How do you grip a protein surface where positively charged lysine and arginine sit beside greasy side chains and exposed backbone? A binder has to accommodate the charges, cover the nonpolar patches and replace the hydrogen bonds that the backbone makes with water. That is the problem posed by this site on the ribonuclease P protein component from Chloroflexota.

The target sequence: MLEVKSLNKKSDFSRIRKHGKRNNSNFVTLTTLTYKINDFRLGFQISTKAGNAVFRNKIRRQIKHILFEIFDKYDKDPAKSGLWALVNVNPNIQKFSFSEYKSFLEKIDL

The starting binder, an antibody Fv: VH: EVQLVESGGGLVQPGGSLKLSCAASGFTFSDYGMNWVRQAPGKGLEWVARIFSKSYNYDTYYADSVKDRFTISRDDSKNTAYLQMNNLKTEDTAVYYCARADYEDGYYFDYWGQGTLVTVSS VL: QTVVTQEPSLTVSPGGTVTLTCGSSTGAVSNRNLINWVQQKPGQAPRGLIGSFDDRASGTPARFSGSLLGGKAALTLSGVQPEDEAEYYCLLIYKYYSVFGGGTKLTVL

The predicted pose of the binder on its target:
Amino acid sequence: MLEVKSLNKKSDFSRIRKHGKRNNSNFVTLTTLTYKINDFRLGFQISTKAGNAVFRNKIRRQIKHILFEIFDKYDKDPAKSGLWALVNVNPNIQKFSFSEYKSFLEKIDL
Amino acid sequence: EVQLVESGGGLVQPGGSLKLSCAASGFTFSDYGMNWVRQAPGKGLEWVARIFSKSYNYDTYYADSVKDRFTISRDDSKNTAYLQMNNLKTEDTAVYYCARADYEDGYYFDYWGQGTLVTVSS
Amino acid sequence: QTVVTQEPSLTVSPGGTVTLTCGSSTGAVSNRNLINWVQQKPGQAPRGLIGSFDDRASGTPARFSGSLLGGKAALTLSGVQPEDEAEYYCLLIYKYYSVFGGGTKLTVL
Repeated sequence: MLEVKSLNKKSDFSRIRKHGKRNNSNFVTLTTLTYKINDFRLGFQISTKAGNAVFRNKIRRQIKHILFEIFDKYDKDPAKSGLWALVNVNPNIQKFSFSEYKSFLEKIDL
Repeated sequence: EVQLVESGGGLVQPGGSLKLSCAASGFTFSDYGMNWVRQAPGKGLEWVARIFSKSYNYDTYYADSVKDRFTISRDDSKNTAYLQMNNLKTEDTAVYYCARADYEDGYYFDYWGQGTLVTVSS
Repeated sequence: QTVVTQEPSLTVSPGGTVTLTCGSSTGAVSNRNLINWVQQKPGQAPRGLIGSFDDRASGTPARFSGSLLGGKAALTLSGVQPEDEAEYYCLLIYKYYSVFGGGTKLTVL
């Protein structure tokens, strides 16, 4: 099972914001960076306007599930070394479904 | 002060064997990965082998040019990395460096030793 | 087999600015590649210069900066000093292997 750590240090957020590649949609932005070998990290920034705490936790779980499957595929490629991902969720997420999040995230060329 | 000191180089005939050592001091050796890199006379640097630290299960990897002939290893109790070189060829003639890898800070070749010369000649 | 390409040589005047580049035969160098820079002065062992992106190793002067430029990794020296005369290697780092470029000989005159 692939181990995925949290983005939790101020320096880690600064690093991914400075060097990361952004992929935008109407409901999420995914920012990605390879910094270290075998180093998978995931962070979330979910707008409080996106819904109440129950809804925001649901979105976090759904997107985390999608990204863990993507990370597993990524890790099996011998040319890949690790991946940091930061997910920004905006209020429009309420207008979209799980299949739409999945379609967007799976289309990104990592 | 971080120090890496290579030893064990010398003159050997083609088909021969040689074992290099890289003695480390000035840091917690078991926390770091180690690489061997070689430099043929008048040429550039060529990566040879890598051994990960204990926390990465001591995984090892080799350049295609040395795979199945060279074996990298380490002894954390002696703060030493090794390169066993078998079936040596003239194209293996080079200065061999060991270099430290700091996986946490993304520096895979931060400190290097002085090198030890391996000459493979008939 | 990945080939990493660098300018064979470059010349810069003291106080000048120079940019060394590092390209890959497998495609554009991006923020998905792990790049390090290594300096080797004449007659000396190499030393680490730049870690991931623009992370300077201990003792690396601030005049050295790393970046991505036009699908290549770049090392920029601003305000070059005579002691910067050296050979500079970039390398791509993968889990299973690493590949050094051919090196750039920087002459300061």

Binder residues are marked HC for heavy chain or LC for light chain, and unmarked residues belong to the target. Numbering runs sequentially along each chain and follows no antibody scheme. All structures and binding effects here are computed, not measured. Each candidate is built on the best design so far, the baseline.

## LC 31 and 96

After LC mutations N to S at position 31 and Y to D at position 96, does the antibody bind more or less avidly? Less avidly, the prediction suggests.

LC N31 hydrogen bonds to the target backbone at H19, T32 and T34, while LC Y96 rests on P78. The candidate has no reliable bound structure, so we can only suspect that these contacts suffer.

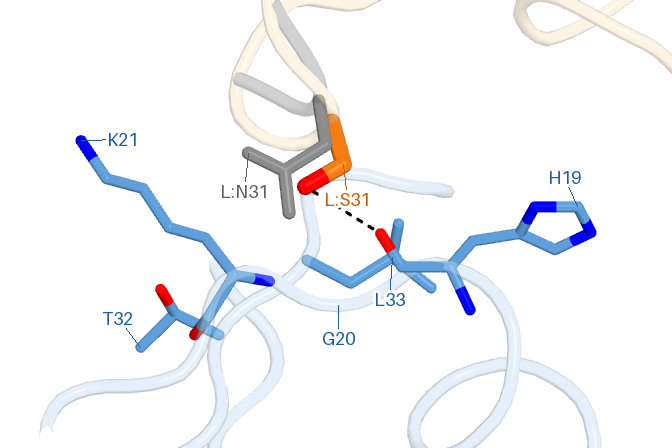
LC N to S at position 31 near H19, T32 and L33, with the old side chain gray, the new one orange and target residues blue. Here and below, any dashes link polar atoms that lie close in one sampled model; the description keeps to bonds found in a majority of the models.

## HC 106 and LC 34

Does a candidate with G to Y at HC position 106 and L to F at LC position 34 outperform the baseline? No, it is predicted to underperform.

HC G106 only grazes Y35, whereas LC L34 lies against the target stretch from T34 to I37. Both mutations add bulk, so crowding is plausible, but the modelled placement is too uncertain to tell.

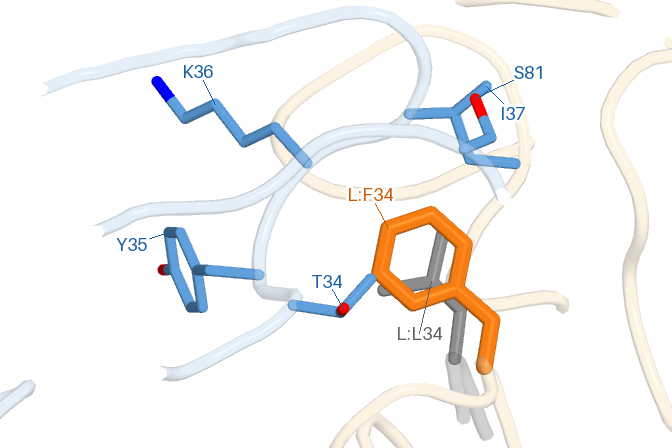
LC L to F at position 34, beside target T34 to I37.

## HC 105 and LC 34

Imagine changing only D to Y at HC position 105 and L to I at LC position 34. How would affinity compare? It is predicted to be far higher, and this becomes the baseline.

HC Y105 keeps the backbone hydrogen bond to Y35, and LC I34 covers the same stretch as leucine. Nearby, LC R32 leaves L110 for closer contact with T32. Isoleucine branches nearer the backbone and may fit better, but these modest shifts neither explain so large a gain nor separate the two mutations.

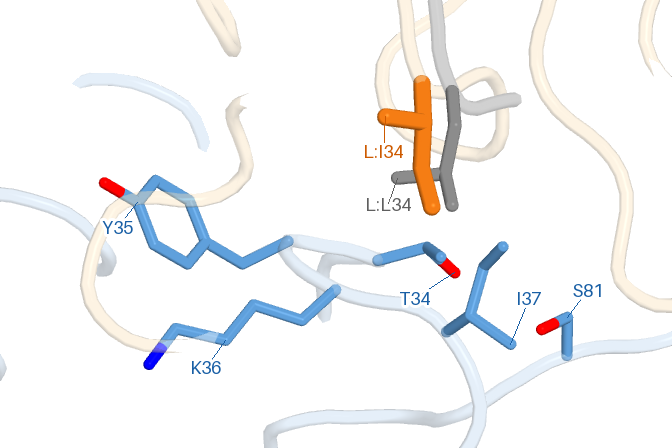
LC L to I at position 34, beside target T34 to I37.

## HC 108 and LC 96

Will Y to K at HC position 108 and Y to W at LC position 96 let the binder engage more strongly? No, less strongly in the model.

HC Y108 touches I37 and hydrogen bonds to its backbone. Lysine does neither, and its charge may be unwelcome on this basic surface. LC W96 still meets P78, but LC F53 loses its packing against L33 and Y35.

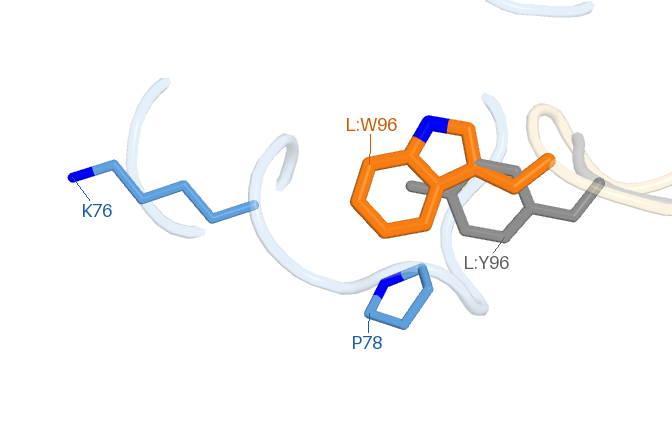
LC Y to W at position 96, with target K76 and P78.

## LC 30 and 34

If we change S to T at LC position 30 and I to L at LC position 34, do we lose affinity? Yes, predicted affinity falls.

Neither residue at LC 30 makes lasting contact with the target. Leucine at LC 34 gives up K36, and LC R32 slips back toward L110. This hints that isoleucine fits better, although an indirect effect of the threonine remains possible.

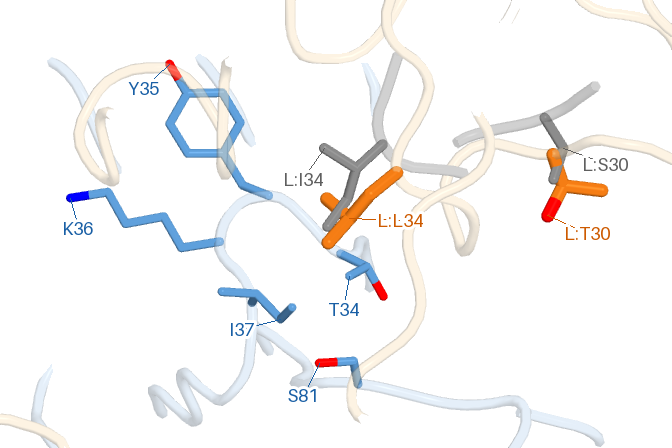
LC I to L at position 34 and S to T at position 30, with target T34 to I37.

## LC 54

Were the binder to carry D to A at LC position 54, how would it fare? Likely worse than the baseline, by the prediction.

LC D54 forms a salt bridge with K18, while alanine merely brushes H19. LC F53 also loses contact with Y35. With only one mutation involved, the missing charge pair is the simplest explanation.

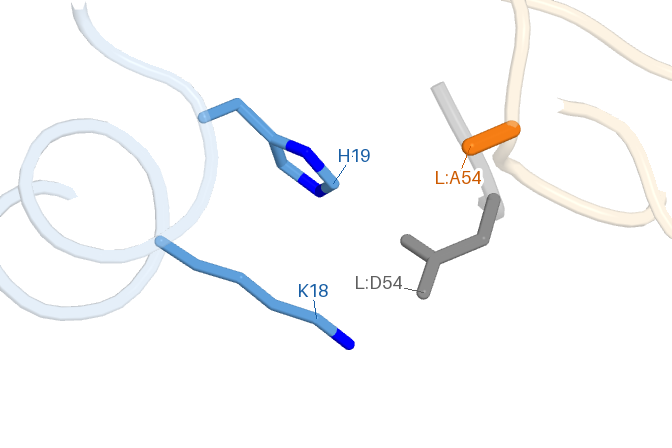
LC D to A at position 54, near target K18 and H19.

## LC 34 and 96

After LC mutations I to L at position 34 and Y to F at position 96, is binding more or less avid? Less avid, it seems from the model.

LC F96 keeps the contact with P78. Leucine at LC 34 again lets go of K36, and LC F53 loses L33 and Y35. Seeing leucine fall short with a different partner mutation strengthens the case for isoleucine without isolating it.

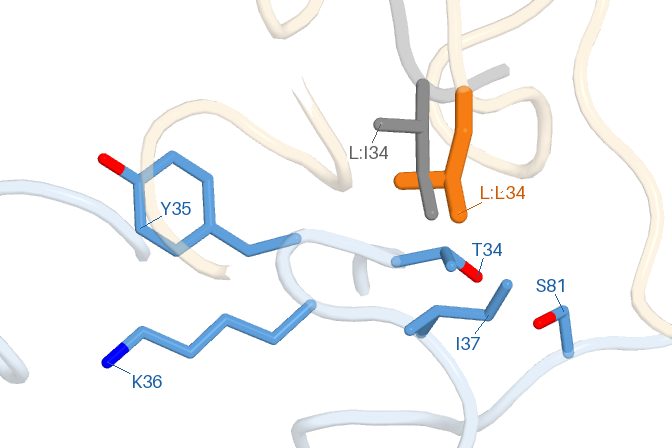
LC I to L at position 34, with target T34 to I37 and S81.

## HC 106 and 107

Does a candidate with G to Q at HC position 106 and Y to S at HC position 107 outperform the baseline? Yes, it is predicted to, and both mutations carry forward.

HC Y107 has no stable contact, but the smaller serine sits against K36 and hydrogen bonds to the I37 backbone. HC Q106, like the glycine, only skims the target. Around them, HC D102 gains a salt bridge to K36, HC E104 gains one to K5, and HC Y105 hydrogen bonds to K5. The pair seems to reseat the whole CDR-H3 loop.

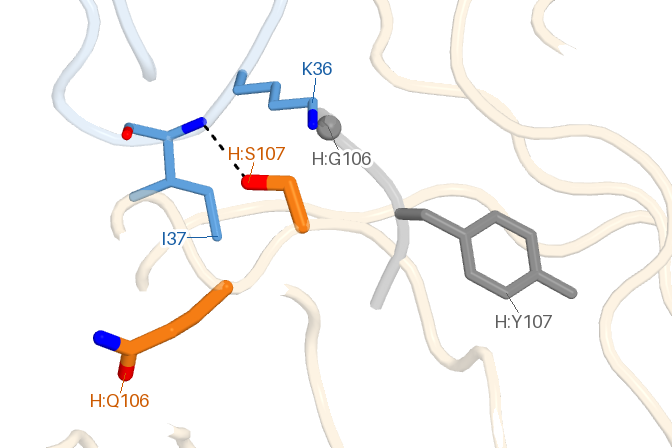
HC G to Q at position 106 and Y to S at position 107 near target K36 and I37, with the old binder overlaid on the new pose.

## HC 102 and LC 52

Picture the baseline with just D to A at HC position 102 and S to Y at LC position 52. How would its affinity compare? The computed affinity is far lower.

Alanine removes the salt bridge to K36. LC Y52 touches more of the target than serine does, but its hydrogen bond moves from the backbone of Y35 to that of T34, and HC S107 loses its bond to I37. The extra packing apparently cannot make up for the disturbed polar contacts.

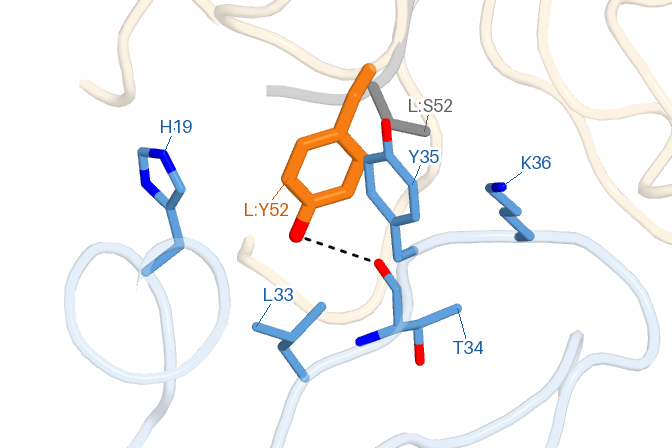
LC S to Y at position 52, among target H19, T34 and Y35.

## HC 56 and 107

Will HC mutations Y to S at position 56 and S to Q at position 107 strengthen the binder's hold? No, the predicted hold is weaker.

HC Y56 lies against N38, and HC S107 against K36 and I37. Neither replacement finds a steady partner, and the salt bridges from HC D102 and HC E104 disappear. Glutamine may be too long for the loop arrangement that serine allows.

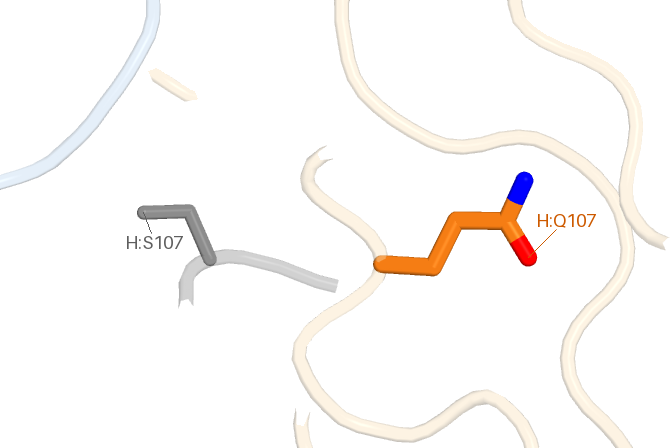
HC S to Q at position 107, with the old binder overlaid on the new pose and no target residue near enough to draw.

## HC 107 and LC 94

If we change S to F at HC position 107 and Y to F at LC position 94, do we lose affinity? Yes, modelled affinity falls sharply.

LC 94 makes only glancing contact either way. HC F107 cannot supply serine's side-chain hydrogen bond and loses its grip on the target. HC D102 releases K36, and HC E104 switches from K5 to K36. That points toward HC 107, though the mutations are not tested apart.

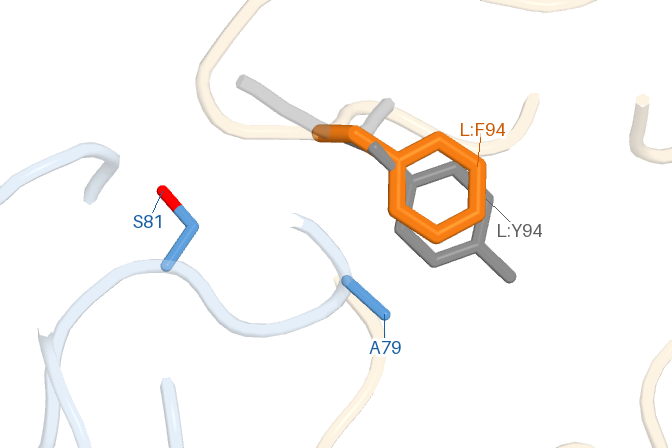
LC Y to F at position 94, near target A79 and S81.

## LC 32

Were the binder to carry R to Y at LC position 32, how would it fare? The prediction puts it ahead, making it the new baseline.

LC R32 hydrogen bonds to T32 and touches T32 and L83. Tyrosine gives up the bond to the T32 backbone but keeps the rest, and adds packing against K21, L33 and L110. A neutral ring probably suits this largely nonpolar patch better than a positive charge near K21.

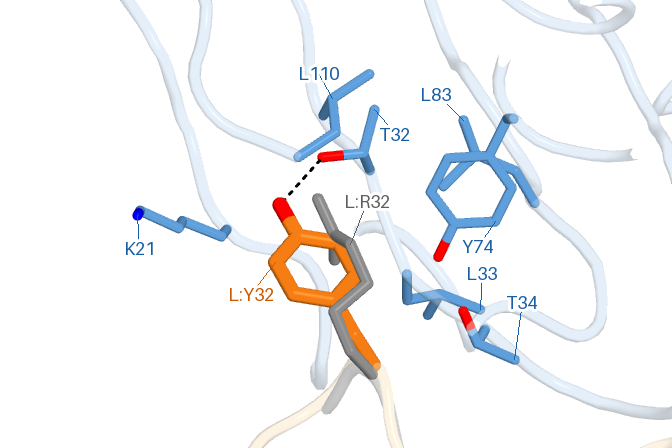
LC R to Y at position 32, among target K21, T32, L33, L83 and L110.

## LC 95

After K to L at LC position 95, does the antibody bind more or less avidly? Much less avidly, according to the model.

LC K95 rests on I37, and leucine keeps that contact while adding N38, so local packing does not explain the drop. The cost may be indirect: HC Y56 loses N38, and the salt bridges from HC D102 and HC E104 break.

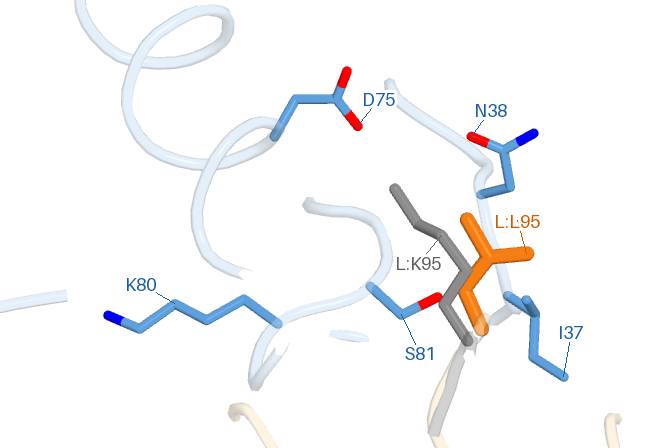
LC K to L at position 95, near target I37 and N38.

## LC 34 and 53

Does a candidate with I to F at LC position 34 and F to Q at LC position 53 outperform the baseline? No, it is predicted to fall far short.

LC I34 and LC F53 together cover H19 and the stretch from L33 to I37. No dependable pose emerges, just as with the earlier phenylalanine at LC 34. A ring may be too bulky there, but losing the aromatic surface at LC 53 could matter as much.

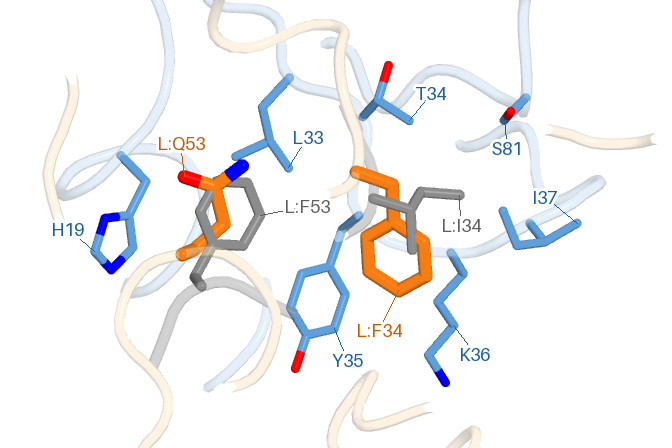
LC I to F at position 34 and F to Q at position 53, with target H19 and L33 to I37.

## HC 105 and LC 95

Imagine a version differing only by Y to Q at HC position 105 and K to V at LC position 95. How would its affinity compare? It is expected to be far lower.

In this baseline, HC Y105 hydrogen bonds to K5 and D39 and lies across K36, N38 and D39. Glutamine just brushes Y35. LC V95 adds contact with N38, as leucine does, and the same heavy-chain salt bridges break, so either mutation could be responsible.

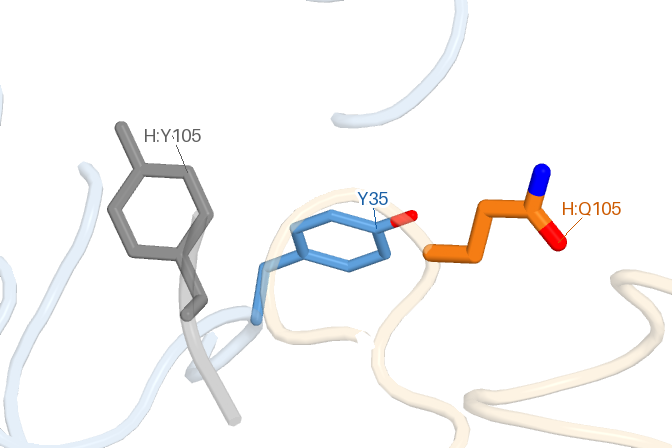
HC Y to Q at position 105 near target Y35, with the old binder overlaid on the new pose.

## LC 32 and 55

Will LC mutations Y to R at position 32 and D to S at position 55 let the binder engage more strongly? No, predicted binding is much weaker.

Arginine surrenders tyrosine's broader packing, undoing an earlier gain. LC D55 forms a salt bridge with R15 and a hydrogen bond with Y35, while serine scarcely reaches either. Both losses probably contribute.

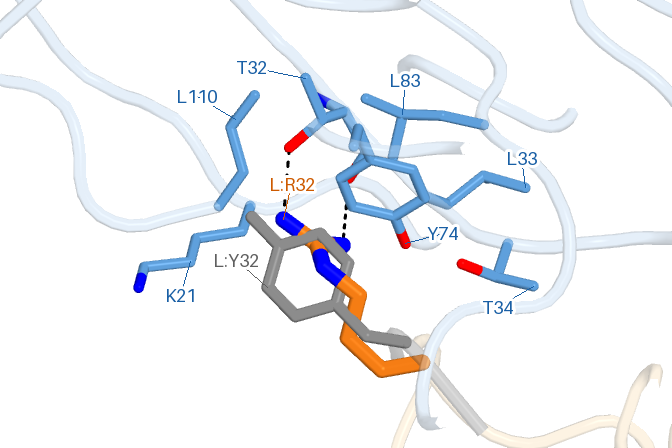
LC Y to R at position 32, among target K21, T32, L83 and L110.

## What this target wants

The best design is the twelfth candidate, predicted to bind far better than the start. Its HC carries D to Y at position 105, G to Q at position 106 and Y to S at position 107. Its LC carries R to Y at position 32 and L to I at position 34.

Its sequence: VH: EVQLVESGGGLVQPGGSLKLSCAASGFTFSDYGMNWVRQAPGKGLEWVARIFSKSYNYDTYYADSVKDRFTISRDDSKNTAYLQMNNLKTEDTAVYYCARADYEYQSYFDYWGQGTLVTVSS VL: QTVVTQEPSLTVSPGGTVTLTCGSSTGAVSNYNIINWVQQKPGQAPRGLIGSFDDRASGTPARFSGSLLGGKAALTLSGVQPEDEAEYYCLLIYKYYSVFGGGTKLTVL

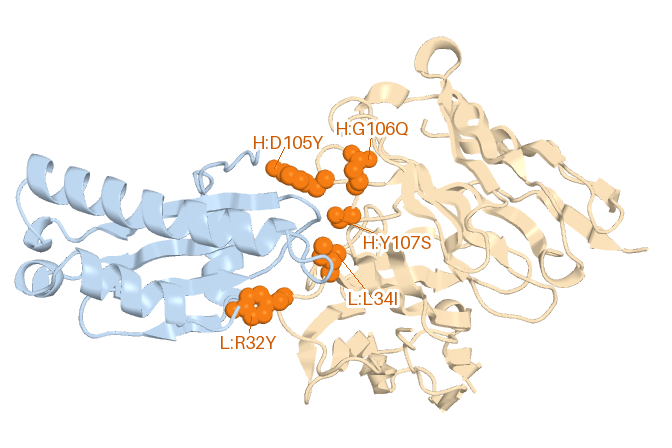
The final complex, with the target pale blue, the binder pale orange and side chains that differ from the start as orange spheres.

The confidently modelled interface centers on the target stretch from T32 to D39. Along it, the predictions favor tyrosine at LC 32 and, on the evidence of paired mutations, isoleucine at LC 34, aromatic rings at LC 53 and HC 105, and a small hydrogen bond donor at HC 107 alongside HC Q106. They also favor keeping LC N31 and LC S52, compact polar residues that bond to the target backbone.

Around that core, the predictions favor acids facing the target's positive charges: LC D54 with K18, LC D55 with R15, HC D102 with K36 and HC E104 with K5. They argue against removing those pairs, adding bulk at LC 34 or HC 107, or swapping LC K95 for a branched nonpolar residue. Extra local packing seems a poor trade whenever it comes with broken salt bridges elsewhere.